# Fitting a nanobody to a YqcC-like domain

A surface that mixes greasy and polar groups poses a chemical problem: a binder must cover the hydrocarbon without stranding charges and amides that were well served by water. The target here, a YqcC-like domain-containing protein from Paraglaciecola, presents such a surface across its helices and adjoining loops. Nothing here is measured in a lab; both the structures and the outcomes are computed.

Target sequence: MPCSASEVQVLKLLSQLTVALKTAEQWSSSPPSLWAMQSELPFACDRLGFAQWLQFIFIPKMNELLQEEKPLPTRMALMPMALEWAKEYTTGQPTREPVLEVLAQIDLQFSGAE

Starting nanobody: QVQLVESGGGSVQAGGSLRLSCAASGQTSKIFIMGWFRQAPGKEREGVAALATVLGDTYYADSVKGRFTVSLDNAKNTVYLQMNSLKPEDTALYYCAATRNAYYDGLDPSYYDYWGQGTQVTVSA

The two are predicted to dock like this:
């Protein structure tokens, strides 16, 4: 099953993001409503939390690109929203820092692609 | 699109070993996880072991850690489950499964797209 070096790196990052979200208890057991999934705003910010957007929109879209051998994104800027999301932390929840670390690596992976 | 065929099931006394095989055919490119599941009569299907086909990571249920080993022969598109130190509670119908999704827990059956027909493993006391 041959994958390019960049495809292998994306697979690693998606796997790491999934694990980080689960460890932070930010991985939902059920999907959002069909209505919420149809948001047209950036990050679905009117209908989804950022972790839900990662789980149900971003990660599946990246996997679709890998499956169809389509071009990977050439620019990505997840960290501004991730930093705002990290401010929502409440006492007693697992830290969200591992998620931020993976998202920073994702942004770096796609920040200089020309 | 993908067909999975299990083999290697059978009967064995407790403490014995069996090796299951699952041959994948069809459009096997971009299958990112392959796994083994089992179901005993009257129980829910449960994950046993799984392997990330590109990344190499393995996942095991706590009940089989140290006794079962999952491995892959990429050239043959075949995943194996080596089952050692078998116990009567390991008796079940064992299924091979595969998914194109690389970002989910390898032991959760709801994330798997393709399933084999199963091979029976019976462990007598």

Numbering runs sequentially along each chain, not by an antibody scheme. All edits are to the nanobody, whose binding loops are CDR1, CDR2 and CDR3. The starting design is the first running best.

## Round 1: Ile31Thr + Leu55Phe + Tyr104Lys

Claim: the Ile31Thr + Leu55Phe + Tyr104Lys variant is a better predicted binder than the running best. Agree or disagree?

Prediction: Disagree; it binds far worse.

In the starting design, Leu55 in CDR2 rests against target Leu11 and Lys12. Ile31 in CDR1 has no lasting contact, and Tyr104 in CDR3 only grazes target Thr18 and Lys22. The variant has no reliable placement on the target. A ring at 55 may fit poorly, or the new lysine may repel target Lys22.

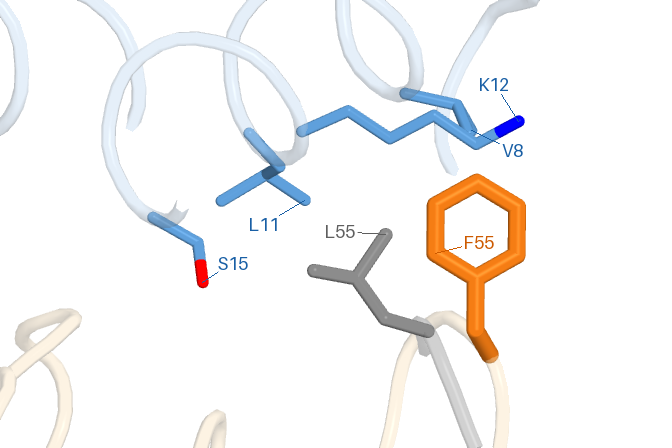
Leu55Phe, overlaid on the earlier pose near target Leu11 and Lys12, with the old side chain gray, the new one orange and target residues blue. The close-ups each come from a single predicted structure, whose polar contacts are dashed; the text counts only contacts that most of the models share.

## Round 2: Phe32Tyr + Ala102Leu

Does Phe32Tyr + Ala102Leu leave predicted binding intact?

Prediction: No, it impairs binding.

Position 32 in CDR1 touches target Leu11 with either ring. In CDR3, Ala102 only brushes target Leu11 and Asn63, whereas leucine presses against both, reaches Leu14 and hydrogen-bonds to Asn63 through its backbone. Nanobody Tyr103 loses its contact with Asn63. These changes do not clearly explain the decline, though the new hydroxyl may be costly to bury.

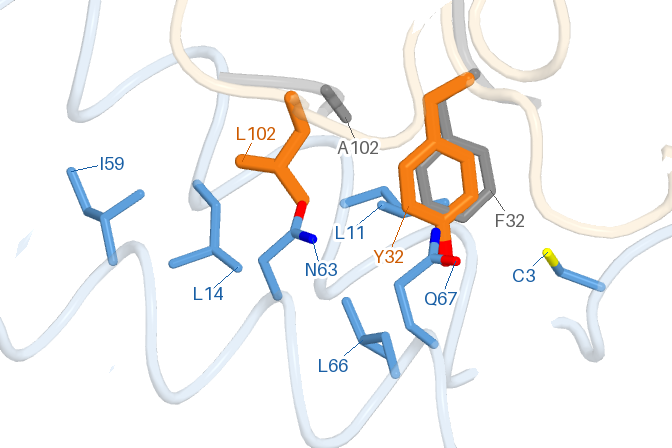
Phe32Tyr + Ala102Leu beside target Leu11, Leu14 and Asn63.

## Round 3: Ser29Pro + Val54Gln + Ala102Phe

Tell me what Ser29Pro + Val54Gln + Ala102Phe does to predicted affinity for the target.

Prediction: Raises it, and this variant becomes the running best.

Phe102 spreads across target Leu11, Leu14, Ser15, Ile59 and Asn63, with a backbone hydrogen bond to the last. A broad ring plausibly covers this largely greasy patch as alanine cannot. In CDR2, Gln54 keeps valine's contact with target Leu11 and adds packing and a hydrogen bond at Cys3, using that residue's backbone. Position 29 in CDR1 remains marginal, skimming target Gln67 instead of Met1.

Elsewhere, nanobody Phe32 gains target Asn63 and Gln67, and Tyr103 gains Trp27, while Lys30 loses hydrogen bonds to Leu66 and Gln67. The credit belongs to the three edits together.

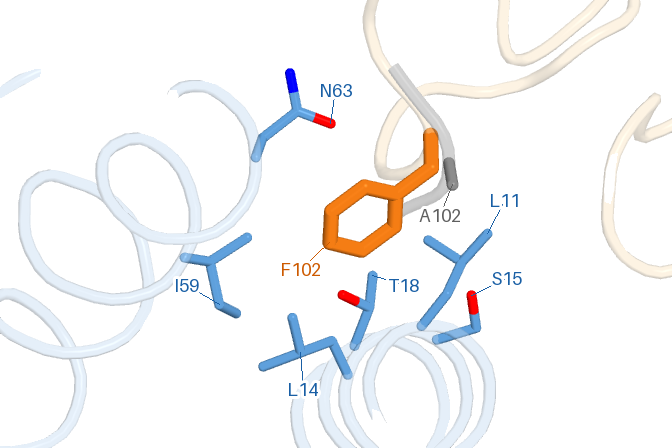
Ala102Phe among target Leu11, Leu14, Ser15, Ile59 and Asn63.

## Round 4: Pro29Leu + Gln54Ile + Phe102Gln

Does the Pro29Leu + Gln54Ile + Phe102Gln variant retain less predicted affinity than the running best?

Prediction: Yes, far less.

No convincing complex emerges. Isoleucine cannot make the side-chain hydrogen bond from 54 to target Cys3, and glutamine at 102 offers an amide to a patch rich in hydrocarbon. Either mismatch could matter, as could freeing the backbone at 29.

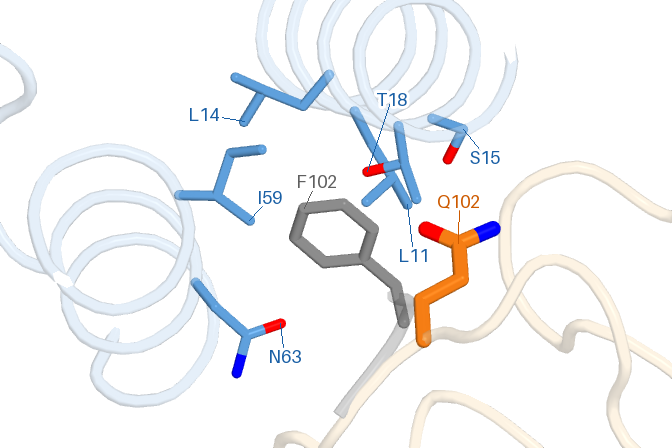
Phe102Gln, overlaid on the earlier pose near target Leu11, Leu14 and Ile59.

## Round 5: Leu55Lys + Tyr103Asn

Claim: the Leu55Lys + Tyr103Asn variant is a better predicted binder than the running best. Agree or disagree?

Prediction: Disagree; it binds much worse.

In the running best, Tyr103 lies against target Trp27, Ile59, Pro60 and Asn63, a surface that asparagine seems too small to span. Lysine at 55 would also bring positive charge near target Lys12. The variant's position is too uncertain to check either idea.

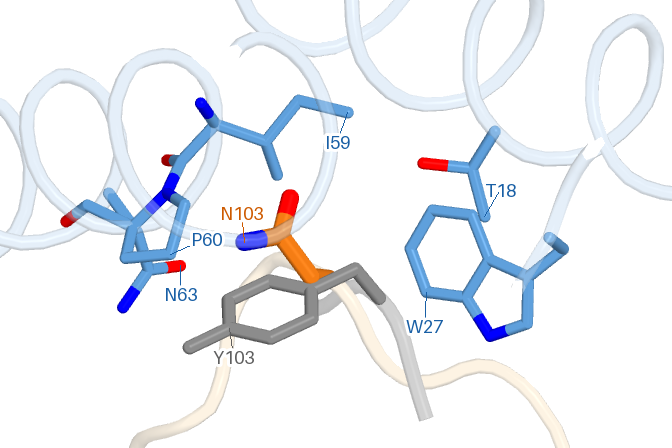
Tyr103Asn, overlaid on the earlier pose near target Trp27, Ile59 and Pro60.

## Round 6: Phe32Glu + Tyr103Gly

Does Phe32Glu + Tyr103Gly leave predicted binding intact?

Prediction: No, it impairs binding severely.

Two interface rings go at once, and no dependable pose remains. Phe32 sits against target Leu11, Asn63, Leu66 and Gln67, where a carboxylate would probably pay heavily for leaving water. Glycine at 103 has no side chain to offer target Trp27 or Pro60.

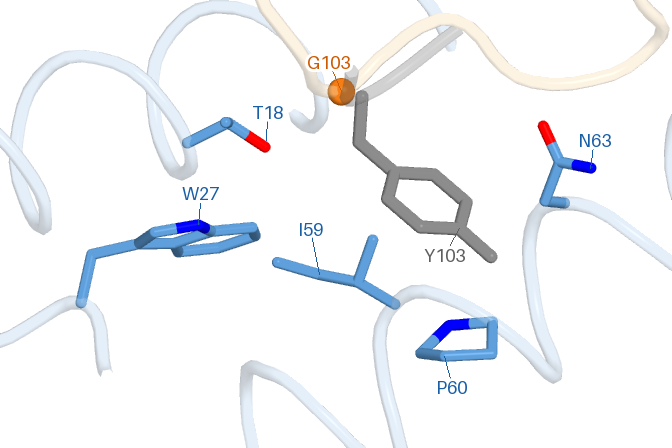
Tyr103Gly, overlaid on the earlier pose near target Trp27, Ile59 and Pro60.

## Round 7: Lys30Tyr + Phe102Ile

Tell me what Lys30Tyr + Phe102Ile does to predicted affinity.

Prediction: Lowers it sharply.

Lys30 in CDR1 forms salt bridges with target Glu7 and Glu69, which neutral tyrosine cannot replace. Isoleucine keeps 102 hydrophobic, but its short, branched shape may cover less than the ring. The variant does not settle into a credible pose.

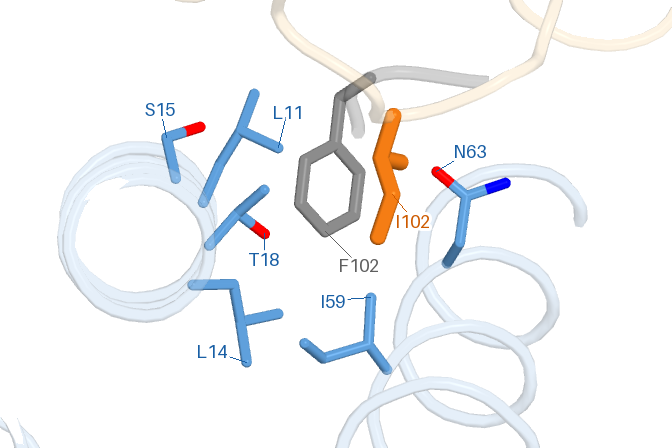
Phe102Ile, overlaid on the earlier pose near target Leu11, Leu14 and Ile59.

## Round 8: Arg100Lys + Tyr104Asn

Does the Arg100Lys + Tyr104Asn variant retain less predicted affinity than the running best?

Prediction: No, it holds more and takes over as the running best.

Lys100 in CDR3 keeps arginine's positive charge, its packing on target Gln67 and its backbone hydrogen bond to Asn63, but drops the one to Gln67. Position 104 has no persistent contact before or after. The contacts do not account for the gain.

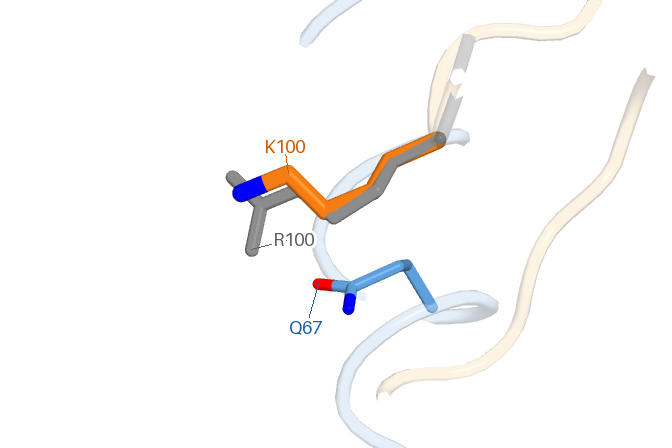
Arg100Lys next to target Gln67.

## Round 9: Pro29Ser + Gln54Val + Tyr111Leu

Claim: the Pro29Ser + Gln54Val + Tyr111Leu variant is a better predicted binder than the running best. Agree or disagree?

Prediction: Disagree; it binds far worse.

Val54 touches target Val8 and Leu11 but gives up Pro2 and Cys3, hydrogen bond included. Ser29 meets target Met1, while position 111 in CDR3 stays off the interface. Nanobody Phe32 loses target Asn63 and Gln67, although Lys30 and Lys100 regain hydrogen bonds to Leu66 and Gln67, respectively. Phe102 is still present, so that ring alone appears insufficient.

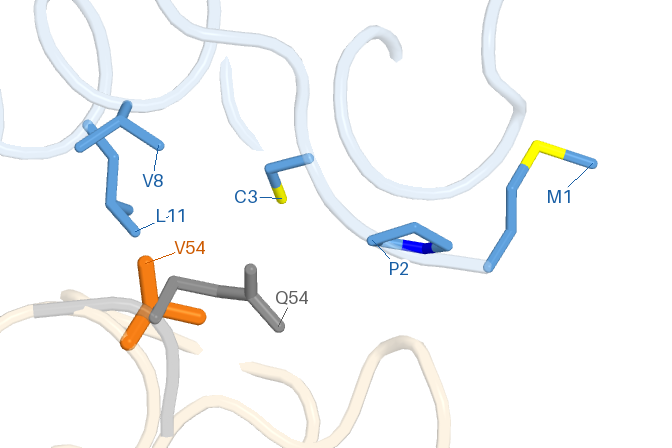
Gln54Val near target Pro2, Cys3, Val8 and Leu11.

## Round 10: Phe32Trp + Tyr103Asn

Does Phe32Trp + Tyr103Asn leave predicted binding intact?

Prediction: No, it greatly impairs binding.

Trp32 holds none of phenylalanine's contacts, perhaps because the larger ring does not fit. Asn103 keeps target Trp27 and Ile59 but trades Pro60 and Asn63 for Thr18 and a backbone hydrogen bond to Lys22. Nanobody Ile31 now meets target Cys3 and Leu11, while Lys100 loses Asn63 and Gln67, suggesting that the interface has shifted.

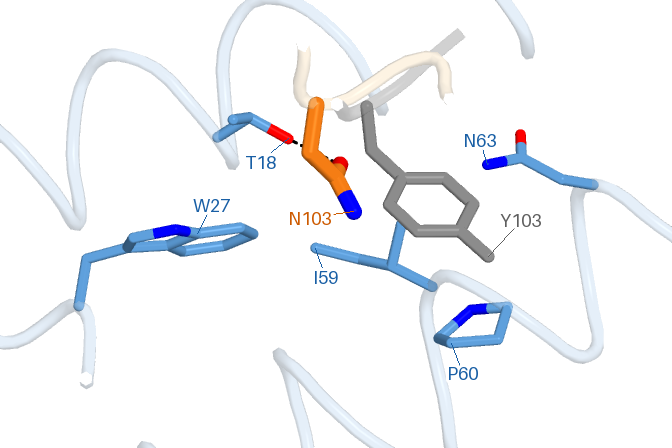
Tyr103Asn among target Thr18, Trp27, Ile59, Pro60 and Asn63.

## Round 11: Phe32Met + Leu55Ile + Lys100Gln

Tell me what Phe32Met + Leu55Ile + Lys100Gln does to predicted affinity.

Prediction: Lowers it a great deal.

Both residues flanking target Leu11 remain hydrophobic, yet no trustworthy pose results. Shape may matter, since methionine lacks a flat face and isoleucine branches closer to the backbone than leucine. The loss of charge at 100 is another possible cause.

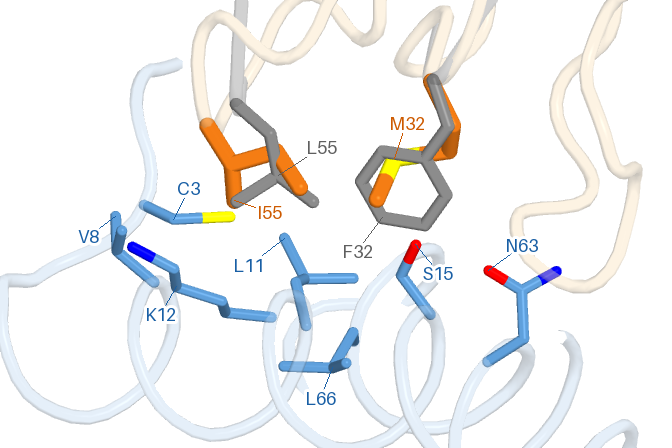
Phe32Met + Leu55Ile near target Leu11, Lys12, Asn63 and Leu66.

## Round 12: Lys30Arg + Ile31Val

Does the Lys30Arg + Ile31Val variant retain less predicted affinity than the running best?

Prediction: No, it holds more and is carried forward as the running best.

Going into this round, Lys30 touches target Met1, Cys3, Gln67 and Glu69, with a salt bridge only to Glu69. Arg30 bridges both Glu7 and Glu69 and hydrogen-bonds to the target backbone at Met1, Pro2 and Leu66, while its own backbone bonds to Gln67. Arginine's broad guanidinium group can serve several acceptors at once. Position 31 stays out of regular contact, so arginine is the likelier contributor, though it is not tested alone.

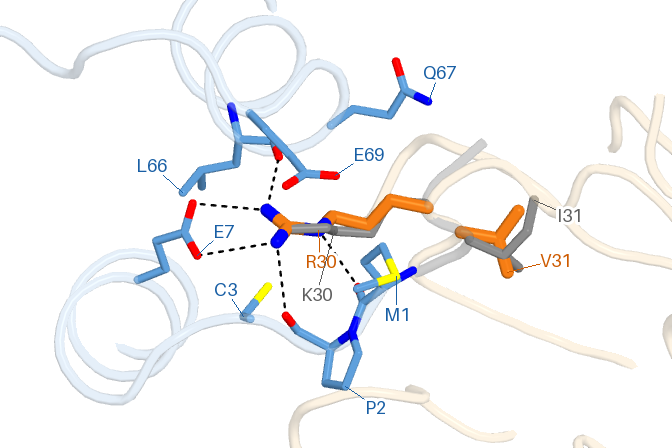
Lys30Arg + Ile31Val near target Met1, Pro2, Glu7, Leu66 and Glu69.

## Round 13: Phe32His + Lys100Thr

Claim: the Phe32His + Lys100Thr variant is a better predicted binder than the running best. Agree or disagree?

Prediction: Disagree; it binds much worse.

The complex is poorly defined. Histidine is a smaller, more polar ring that may suit target Leu11 and Leu66 badly. Threonine keeps the backbone groups at 100 but may be too short to lie along target Gln67.

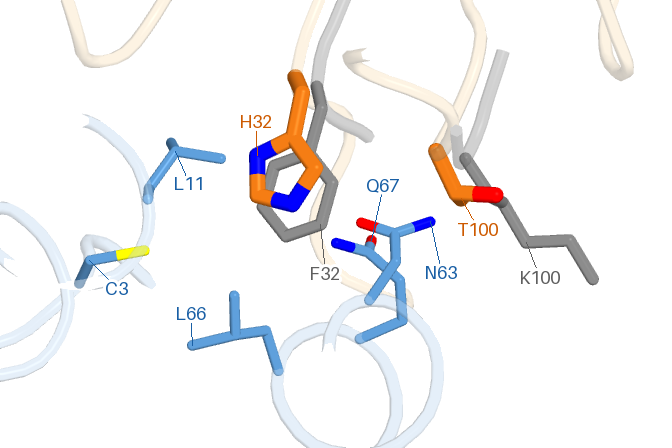
Phe32His + Lys100Thr near target Leu11, Asn63, Leu66 and Gln67.

## Round 14: Phe32His + Lys100Thr + Phe102Thr

Does Phe32His + Lys100Thr + Phe102Thr leave predicted binding intact?

Prediction: No, it impairs binding severely.

This repeats the previous pair and also removes the ring covering target Leu11, Leu14 and Ile59. Again the placement is unreliable. Because the pair already fares so poorly, the result says little about Thr102 itself.

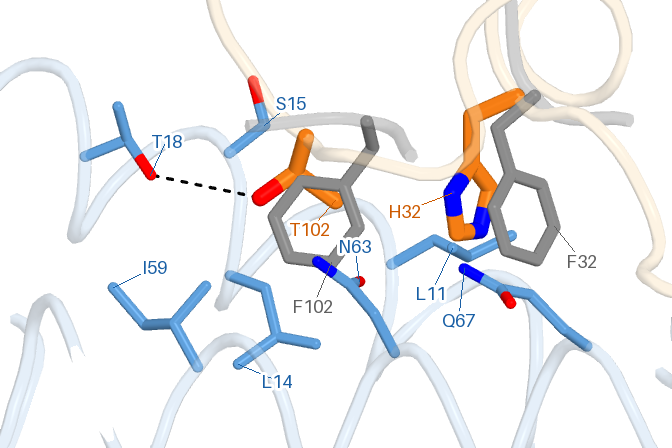
Phe102Thr + Phe32His near target Leu11, Leu14, Ile59 and Asn63.

## Round 15: Arg30Tyr + Phe32Val

Tell me what Arg30Tyr + Phe32Val does to predicted affinity.

Prediction: Lowers it steeply.

Tyrosine cannot reproduce arginine's salt bridges to target Glu7 and Glu69, and valine probably cannot reach from target Leu11 to Leu66. With both of CDR1's main contact residues changed, no clear binding arrangement is found.

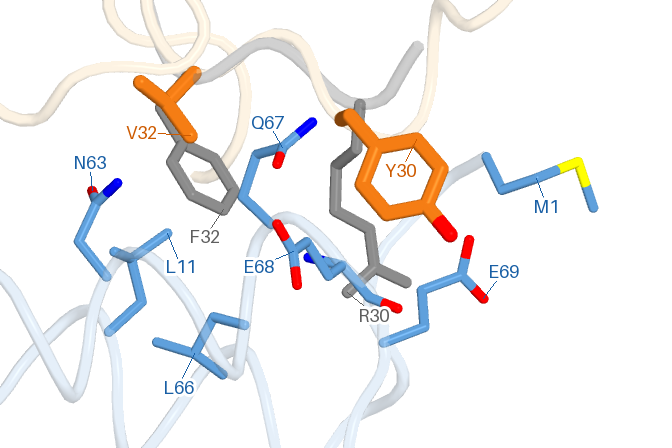
Arg30Tyr + Phe32Val, overlaid on the earlier pose near target Leu11, Leu66 and Glu69.

## Round 16: Arg30Phe + Asn101Asp + Tyr103Phe

Does the Arg30Phe + Asn101Asp + Tyr103Phe variant retain less predicted affinity than the running best?

Prediction: Yes, far less.

The variant has no well-supported pose. Phe30 offers the target's glutamates neither charge nor side-chain hydrogen bonds. Asn101 in CDR3 hydrogen-bonds to target Asn63, and aspartate's side chain can accept such bonds but not donate them. These edits obscure any effect of removing the hydroxyl at 103.

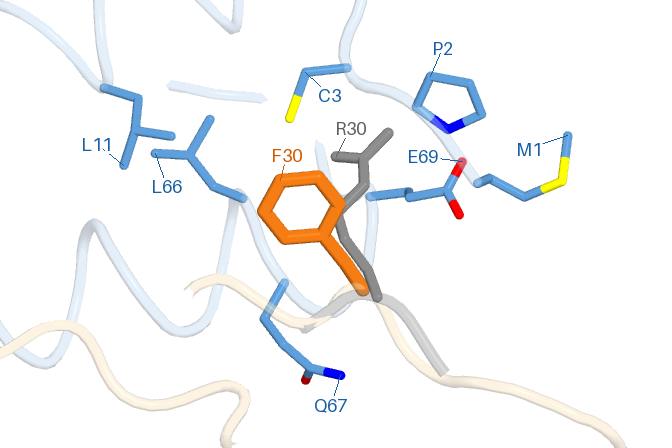
Arg30Phe, overlaid on the earlier pose near target Met1, Leu66 and Glu69.

## Round 17: Arg30Met + Gln54Leu

Claim: the Arg30Met + Gln54Leu variant is a better predicted binder than the running best. Agree or disagree?

Prediction: Disagree; it binds far worse.

Both replacements keep much of the original length but lack the polar tips that bond to the target backbone from Met1 to Cys3. The salt bridges from 30 become impossible too. No firm pose emerges, which suggests that bulk alone is not enough here.

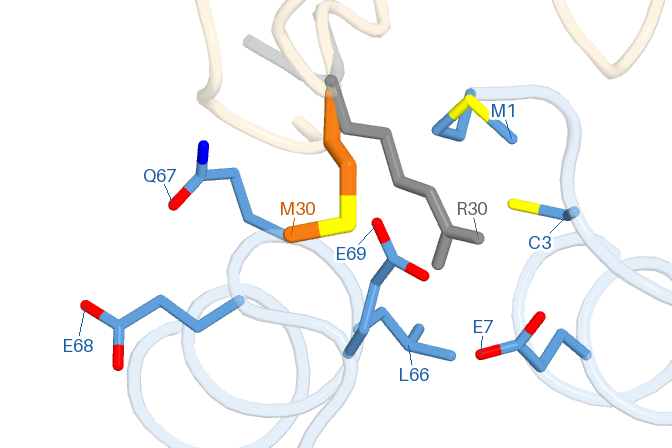
Arg30Met, overlaid on the earlier pose near target Met1, Glu7 and Glu69.

## What this target wants

The overall best is the round 12 design, carrying Ser29Pro + Lys30Arg + Ile31Val + Val54Gln + Arg100Lys + Ala102Phe + Tyr104Asn. It is predicted to bind far better than the start, with moderate confidence in the modelled interface.

Final nanobody: QVQLVESGGGSVQAGGSLRLSCAASGQTPRVFIMGWFRQAPGKEREGVAALATQLGDTYYADSVKGRFTVSLDNAKNTVYLQMNSLKPEDTALYYCAATKNFYNDGLDPSYYDYWGQGTQVTVSA

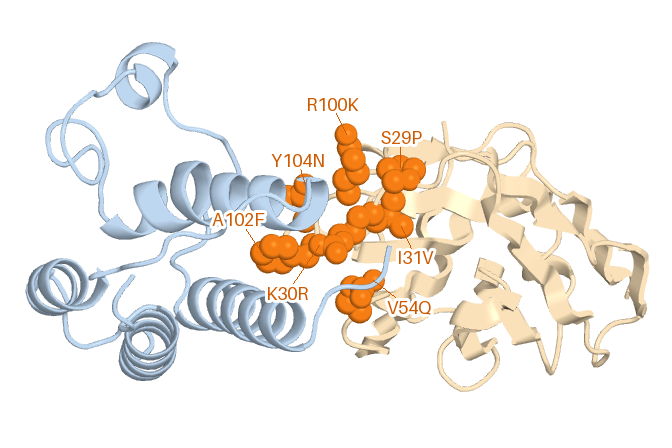
The whole final complex, with the target pale blue, the nanobody pale orange and side chains that differ from the start as orange spheres.

The predictions favor a hydrophobic center built around target Leu11. Nanobody Phe32 and Leu55 flank it, Phe102 extends the cover to target Leu14 and Ile59, and Tyr103 reaches Trp27 and Pro60.

Around that center they favor specific polar partners: arginine at 30 for the target's two glutamates and nearby backbone, and glutamine at 54 for the backbone of target Cys3. Lys100 and Asn101 attend to target Asn63, with the lysine also resting on Gln67. Positions 29, 31 and 104 make little direct contact.

The predictions disfavor designs that remove the charge at 30 or 100, return 54 to a hydrocarbon, or replace Phe32, Leu55, Phe102 or Tyr103, even with similar residues. Since every round combines edits, these preferences are inferred from the overall pattern and are not established position by position.